# An antibody Fv against a protein adenylyltransferase

The surface this antibody covers is part helix and part strand, with aromatic and aliphatic side chains alongside several charged ones. It belongs to a protein adenylyltransferase from Methanobacteriaceae, and the sequence here may be a single domain.

Target: MQVLDLIKEHEQEIKDKYSVTKIGVFGSYARGEEKESSDVDVLVEFDEATYHNFIELIFFLEKLLDKKVDLVTTTGLSPYMKPTVEKEVLWCE

Starting design: VH: EVQLVQSGAEVKKPGSSVKVSCKASGGTLRNVLISWVRQAPGQGLEWMGVIGPAQGLINYAQKFQGRVTITADESTSTAYMELSSLRSEDTAVYYCARDIRFSHAFDYWGQGTLVTVSS VL: NFMLTQPHSVSESPGKTVTISCTRSSGSIGDEPVQWYQQRPGSAPTTVIYEDDKRLSGVPDRFSGSIDSSSNSASLTISGLKTEDEADYYCQSFDVSADSIVFGGGTKLTVL

Computed backbone of the complex, before any changes:
Amino acid sequence: MQVLDLIKEHEQEIKDKYSVTKIGVFGSYARGEEKESSDVDVLVEFDEATYHNFIELIFFLEKLLDKKVDLVTTTGLSPYMKPTVEKEVLWCE
Amino acid sequence: EVQLVQSGAEVKKPGSSVKVSCKASGGTLRNVLISWVRQAPGQGLEWMGVIGPAQGLINYAQKFQGRVTITADESTSTAYMELSSLRSEDTAVYYCARDIRFSHAFDYWGQGTLVTVSS
Amino acid sequence: NFMLTQPHSVSESPGKTVTISCTRSSGSIGDEPVQWYQQRPGSAPTTVIYEDDKRLSGVPDRFSGSIDSSSNSASLTISGLKTEDEADYYCQSFDVSADSIVFGGGTKLTVL
């Protein structure tokens, strides 16, 4: 999975610059069902979630991946979606 | 194509609360941030706060801490701003605006909701 | 925390060029991107410039934005002024320490 490998290559920078504790991919890219036009679903956990860090991380990831990014936090997952996302997420570690 | 449609004008008494809605048509709230900005008559723009519902992000301007509550309902693609303990100084047009995703800039603005607070 | 200061009003004749300044009171204007919004009377604001100098789709190329580090300011320049450009203009940036949007006080442009 090329998207996950790119994120992993920059994982420490992401953690240091944006106060991220965990980052992973879910959705179509995690299931191998993506199309060229698919947005990349990214799940993140912040140590300190700020308006600034959230926006800067989206910008960084879209530039890195050359794709639209749907950034979702672990605290922002709906109770309906949470079990499904937690089962399929591919964490960088 | 994406439009932000706000609820209609309201007249309120001092000490009451108002809740303004902002519905995103032609899109969802999943990958967007929605800010609330107000403008008193003849005055400038004043940022109140932001919500990213799928992101678990809520942040309020210090001036409105304790009086403003911003919420969202993903199922209806609607954000809400509630302002409590209203005073005449809260008479303003209230706007919602969508973040461009780069640089904390807005690309789409709602049409505005006039809230008049009068005794 | 910082303020963005704009002239209260500016005026200029049709066909001419006007520049509206936006000066940051502390820290560097270059620390965060600057946006510009146009607001006609009775209307919602619309975005003209984002990220210092980029025009939003549909904005005429006679609108341009710039940054001047030496004066710690941003500028909106409108060339070939038209009567339809008569509006209020707001600059906007971001205060990282307050995690907050900051607007300038606004400038009324009159086209005479």

Every structure here is a model, and every verdict on binding is a prediction drawn from a modeled interface, not a measurement. Numbering is sequential along each chain and follows no antibody scheme. Binder residues are labeled heavy or light; all others belong to the target.

At the start, residues from both chains gather around target Y51. CDR-L3 also covers H52, CDR-H2 reaches F54 and T73, and CDR-H1 meets D70. Each round is compared with the current lead, initially the starting design.

## The heavy-chain loops across helix and strand

Round 1. In the heavy R30→Y + L57→V variant, predicted binding is weaker than in the current lead. Heavy R30 forms a salt bridge with D41, and heavy L57 rests against T50 and Y51. The variant cannot be placed reliably on the target, so its contacts are unknown, and neither change can be blamed alone.

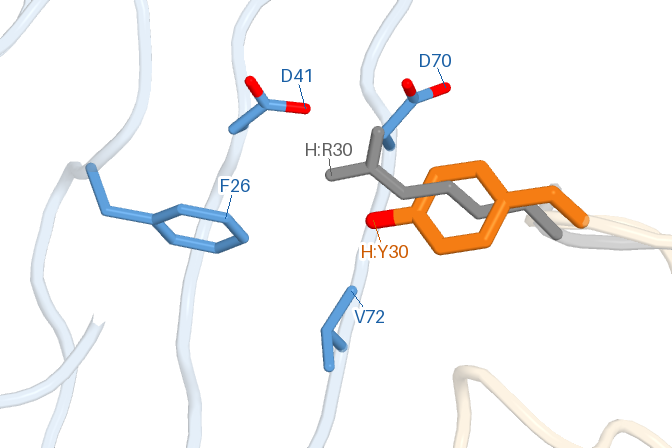
Heavy R30→Y, overlaid on the earlier pose near target F26, D41, D70 and V72, with the old side chain gray, the new one orange and target residues blue. Throughout, dashed lines are the polar contacts of just the one model drawn; the text follows the consensus of the predictions, so the two can differ.

Round 2. Were the binder to take on heavy A54→G + F102→Y, the predicted result would be a large improvement in binding, so this pair becomes the current lead. Heavy position 54 only grazes the target before and after, and either ring at heavy 102 lies against F59. Nearby, heavy Q55 gains a backbone-to-backbone hydrogen bond with T73, while heavy R30 loses its salt bridge. Glycine may let CDR-H2 settle against the strand, though the two changes are not tested separately.

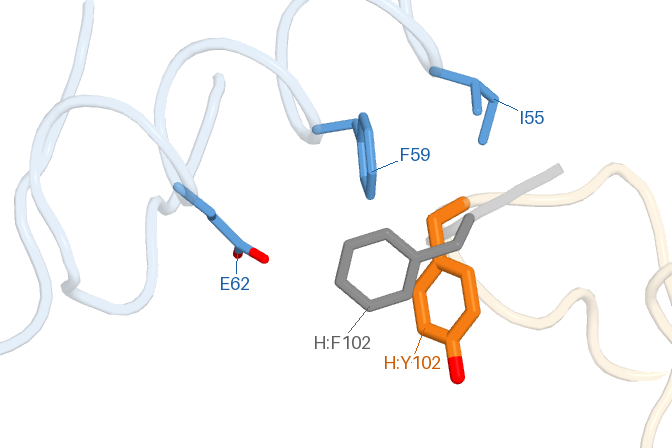
Heavy F102→Y beside target I55, F59 and E62.

## CDR-H2 beside F54 and T73

Round 3. With heavy Q55→Y, modeled binding is greatly diminished. The glutamine touches F54, hydrogen-bonds to the L71 backbone and uses its own backbone for two bonds with T73. Tyrosine contacts F54 and L71 but keeps only one of those hydrogen bonds, to T73. Extra packing apparently cannot replace the polar fit.

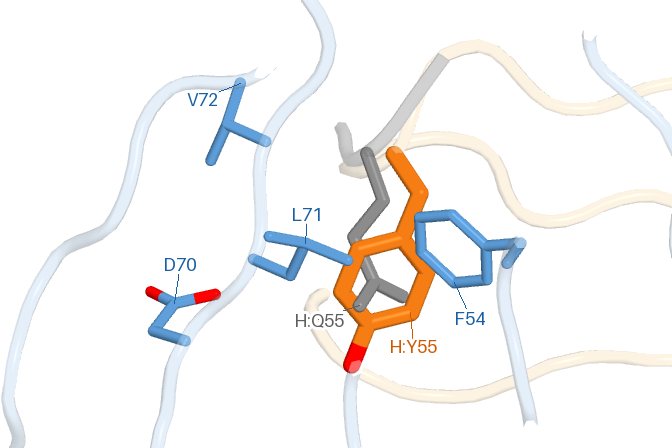
Heavy Q55→Y with target F54, D70, L71 and V72.

Round 4. If you make heavy Q55→L, predicted binding goes down sharply. Leucine preserves the F54 contact but gives up the same two bonds to the target backbone as tyrosine. This suggests that covering F54 is only part of the glutamine's job.

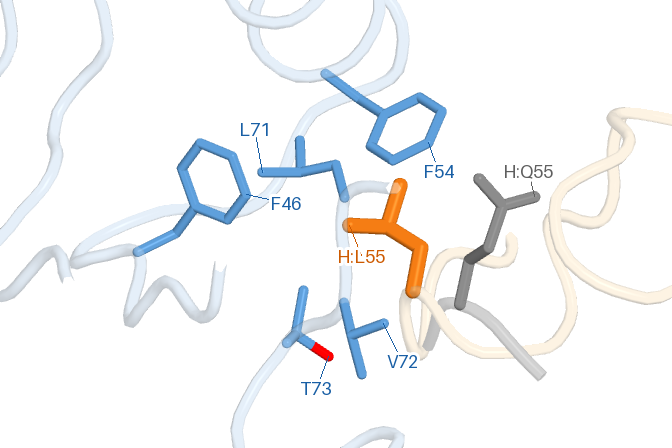
Heavy Q55→L among target F46, F54, L71, V72 and T73.

Round 5. Heavy G56→I is expected to leave the binder far less able to bind. Glycine only brushes T73, T75 and G76, whereas isoleucine presses against F54, T73 and G76. Heavy R30 gains a salt bridge with D70, but heavy Q55 loses its backbone pairing with T73. A branched side chain probably disturbs the shape of the loop.

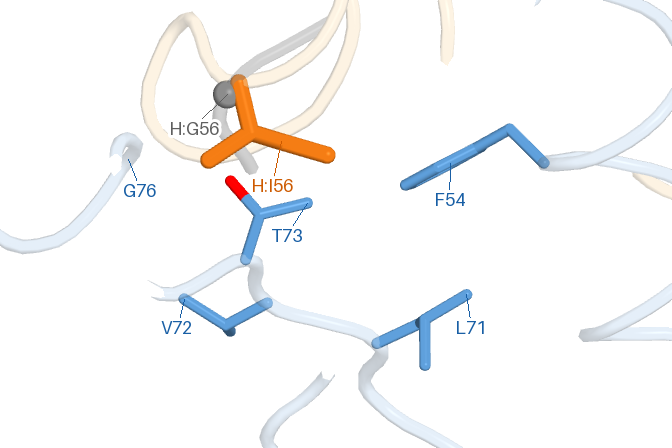
Heavy G56→I near target F54, T73 and G76.

Round 6. In the heavy G54→N variant, the modeled bond with the target is weaker. Asparagine makes fuller contact with G76, and heavy P53 and heavy L57 pick up F54 and T50, respectively. However, heavy Q55 loses its F54 contact, its L71 bond and its backbone pairing with T73. The loop seems to shift to accommodate the side chain.

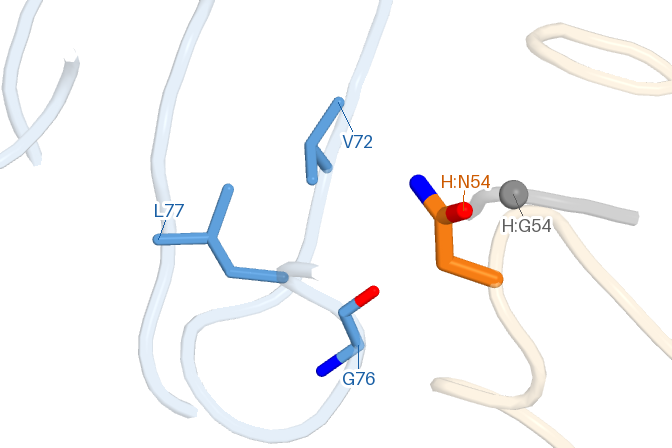
Heavy G54→N beside target V72, G76 and L77.

Round 7. Were the binder to carry heavy Q55→R + L57→M, the computed result would be a loss in binding strength. Methionine covers Y51 and F54 as leucine does. Arginine trades the L71 hydrogen bond for a salt bridge with D70, which also pairs with heavy R30 and loses its hydrogen bond to heavy N31. Surface salt bridges compete with water and may not repay the displaced bonds.

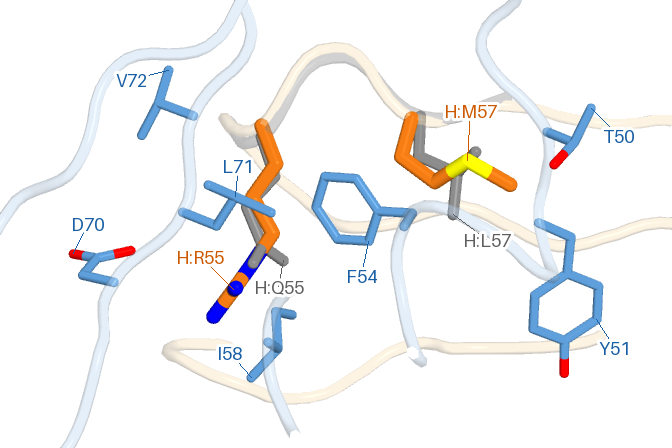
Heavy Q55→R + L57→M with target Y51, F54, D70 and L71.

Round 8. For heavy G56→A, predicted binding is much diminished. Alanine adds packing against T73, and other contacts appear, including the salt bridge from heavy R30 to D41. Yet heavy Q55 suffers the same losses as in round 6. Since both alanine and isoleucine cost so much, this position probably needs glycine's backbone freedom.

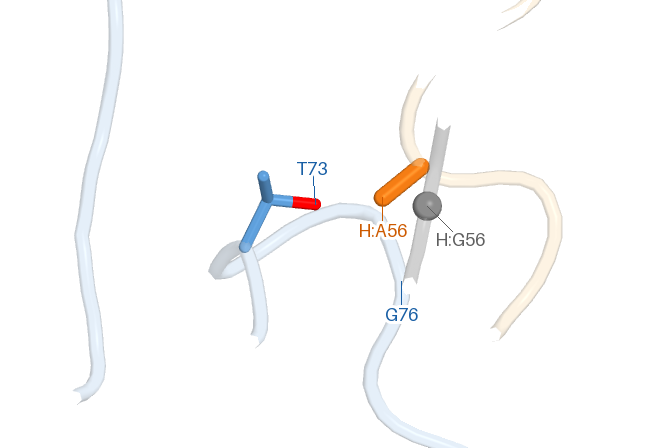
Heavy G56→A next to target T73 and G76.

## Both chains around Y51 and H52

Round 9. If you make heavy L33→V, modeled binding goes down. Leucine reaches Y51 and I55, while the shorter valine meets F54 instead. Contacts elsewhere rearrange just as in round 8, so a CDR-H1 change appears able to loosen the hold of heavy Q55.

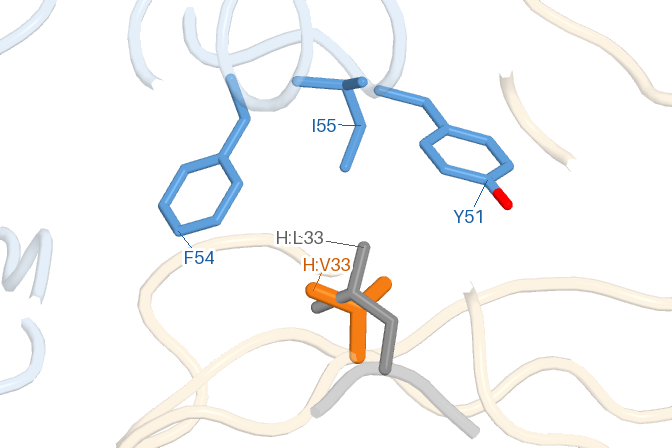
Heavy L33→V with target Y51, F54 and I55.

Round 10. Light D99→Y is predicted to leave the binder much less able to bind. The aspartate sits against T50 and Y51 and hydrogen-bonds to the backbone of Y51 and H52. A carboxylate suits the free amide groups at the start of a helix, a role tyrosine is unlikely to fill. The variant has no dependable pose, so this inference rests on the old contacts.

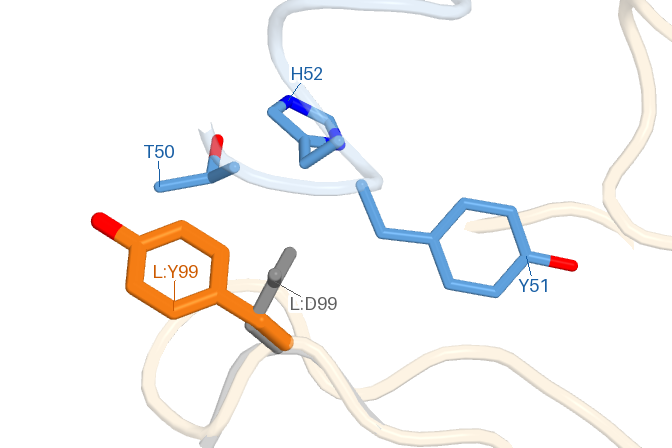
Light D99→Y, overlaid on the earlier pose, with target T50, Y51 and H52.

Round 11. In the heavy S35→I + L57→D variant, computed binding is far weaker. Heavy position 35 only skims Y51 with either residue. At heavy 57, aspartate gives up leucine's packing against Y51 and F54 and finds no lasting partner. Heavy Q55 also loses its backbone pairing with T73, although heavy R101 gains contact with I58. Putting charge beside two aromatic rings is a plausible cost, but its effect is not isolated.

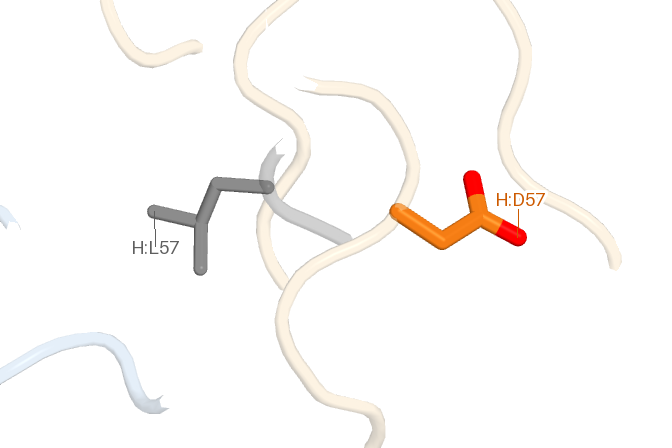
Heavy L57→D, with the old binder overlaid on the new pose and no target residue near enough to draw.

Round 12. Were the binder to adopt heavy V50→N + Y102→I, a large loss of binding would be expected. In the current lead, the valine contacts Y51 and the tyrosine contacts F59. Either added polarity or the missing ring could matter, but the variant's placement is too uncertain to say.

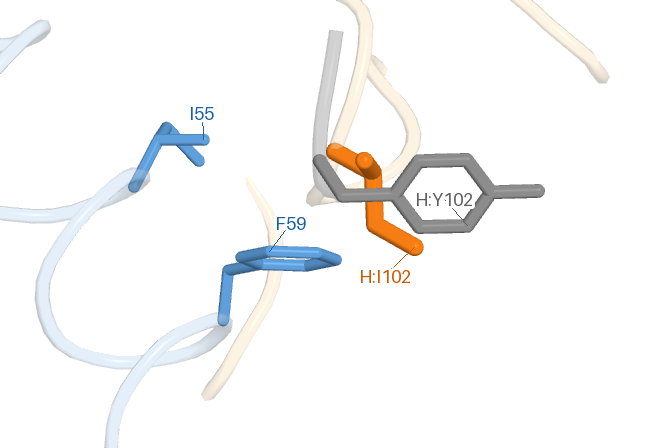
Heavy Y102→I near target I55 and F59.

Round 13. With light V96→H, predicted binding is strongly diminished. Histidine keeps valine's packing against H52 and even adds a hydrogen bond, so the local contacts do not explain the result. The cost may lie farther away, where heavy Q55 lets go of F54 and L71, and heavy N31 loses packing against D70.

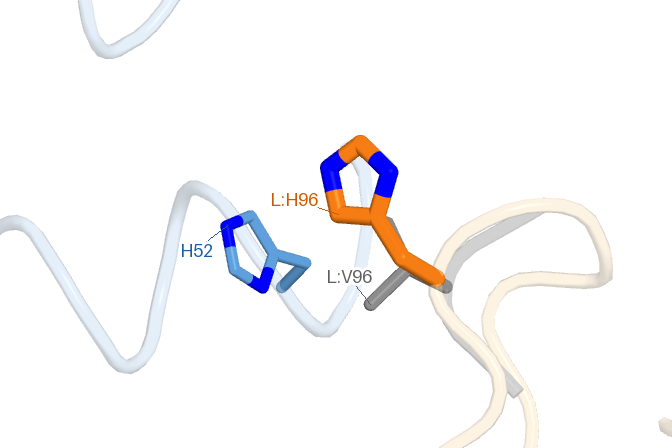
Light V96→H beside target H52.

## Polar contacts from D70 to Y51

Round 14. If you make heavy N31→D, computed binding goes down. Asparagine lies against D70 and hydrogen-bonds to it, whereas aspartate holds no stable contact. Heavy Q55 also loses its L71 bond. The change replaces a hydrogen-bond donor with a negative charge, which D70 probably repels.

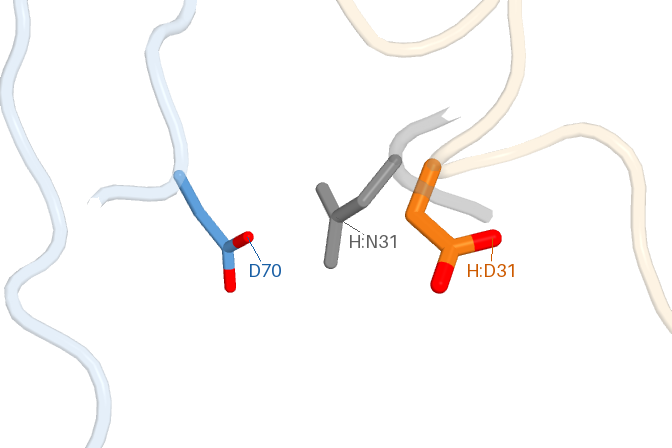
Heavy N31→D with target D70.

Round 15. Heavy D99→E is expected to leave the binder better able to bind, and this variant becomes the current lead. Both acids touch Y51 and hydrogen-bond to it, so the differences lie around them. Heavy H104 gains a hydrogen bond to Y51, heavy N59 now meets that residue, and heavy Y102 exchanges F59 for I55. The extra methylene may let Y51 sit more snugly among its partners.

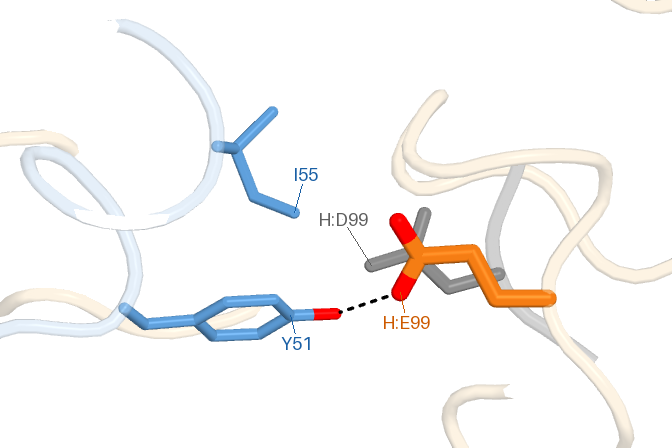
Heavy D99→E beside target Y51 and I55.

Round 16. In the heavy Q55→R + L57→F variant, predicted binding is weaker than in the current lead. Phenylalanine adds T50 to leucine's contacts, and the backbone of heavy G56 bonds to T73. Arginine again bridges to D70, but loses the L71 bond and one T73 bond, while heavy H104 loses its hydrogen bond to Y51. The two changes cannot be separated, though every replacement of heavy Q55 shares the missing L71 bond.

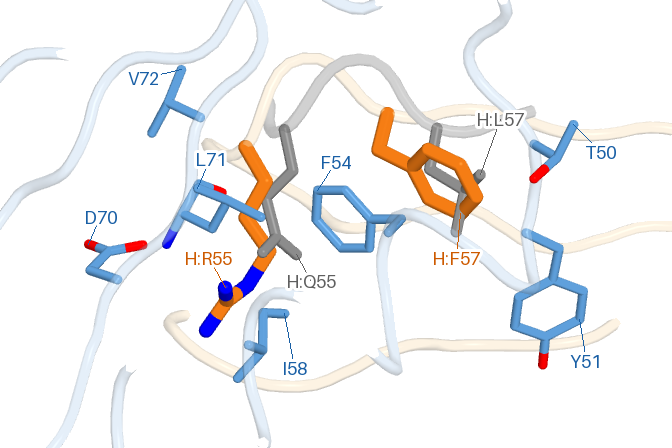
Heavy Q55→R + L57→F among target T50, Y51, F54, D70 and L71.

Round 17. Were the binder to take on light D99→T, the modeled result would be a large loss of binding. Threonine lies against Y51 and H52, and heavy L33 gains contact with Y51, but aspartate's hydrogen bonds to the target backbone disappear. Together with round 10, this suggests that the carboxylate itself matters.

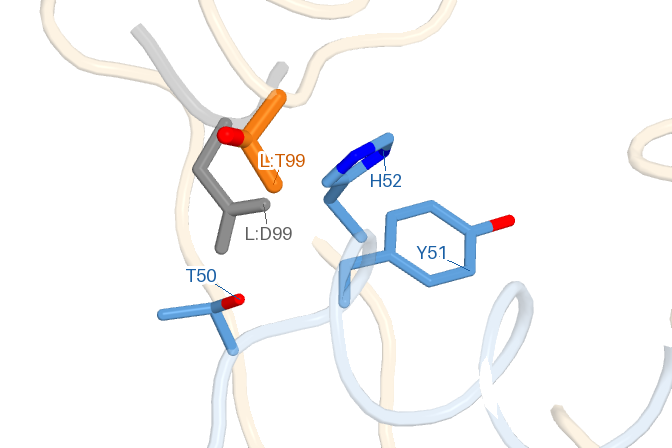
Light D99→T with target T50, Y51 and H52.

## The interface as a whole

The best design overall carries heavy A54→G + D99→E + F102→Y and is predicted to bind far better than the start, with a confidently modeled interface.

Final design: VH: EVQLVQSGAEVKKPGSSVKVSCKASGGTLRNVLISWVRQAPGQGLEWMGVIGPGQGLINYAQKFQGRVTITADESTSTAYMELSSLRSEDTAVYYCAREIRYSHAFDYWGQGTLVTVSS VL: NFMLTQPHSVSESPGKTVTISCTRSSGSIGDEPVQWYQQRPGSAPTTVIYEDDKRLSGVPDRFSGSIDSSSNSASLTISGLKTEDEADYYCQSFDVSADSIVFGGGTKLTVL

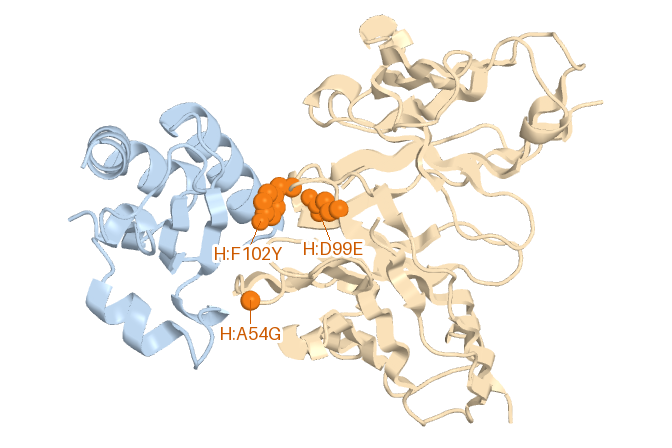
The whole final complex, with the target pale blue, the binder pale orange and the side chains that differ from the start as orange spheres.

The predictions favor a binder that surrounds target Y51. Heavy W47, V50 and L57 and light F94 and I101 supply nonpolar packing, while heavy E99 and H104 supply hydrogen bonds, with glutamate preferred over aspartate at heavy 99. Light V96 covers H52, and the ring of heavy Y102 lies against I55 and I58.

They also favor precise polar partners: aspartate at light 99 for the backbone of Y51 and H52, glutamine at heavy 55 for L71 and T73, and a neutral amide at heavy 31 for D70. Glycines at heavy 54 and 56 and leucine at heavy 33 appear to support that fit.

The models argue against adding side chains at those glycines, facing D70 with an acid and, less certainly, making heavy 50 or 57 polar. Above all, they disfavor trading hydrogen bonds to the target backbone for extra packing or a new salt bridge.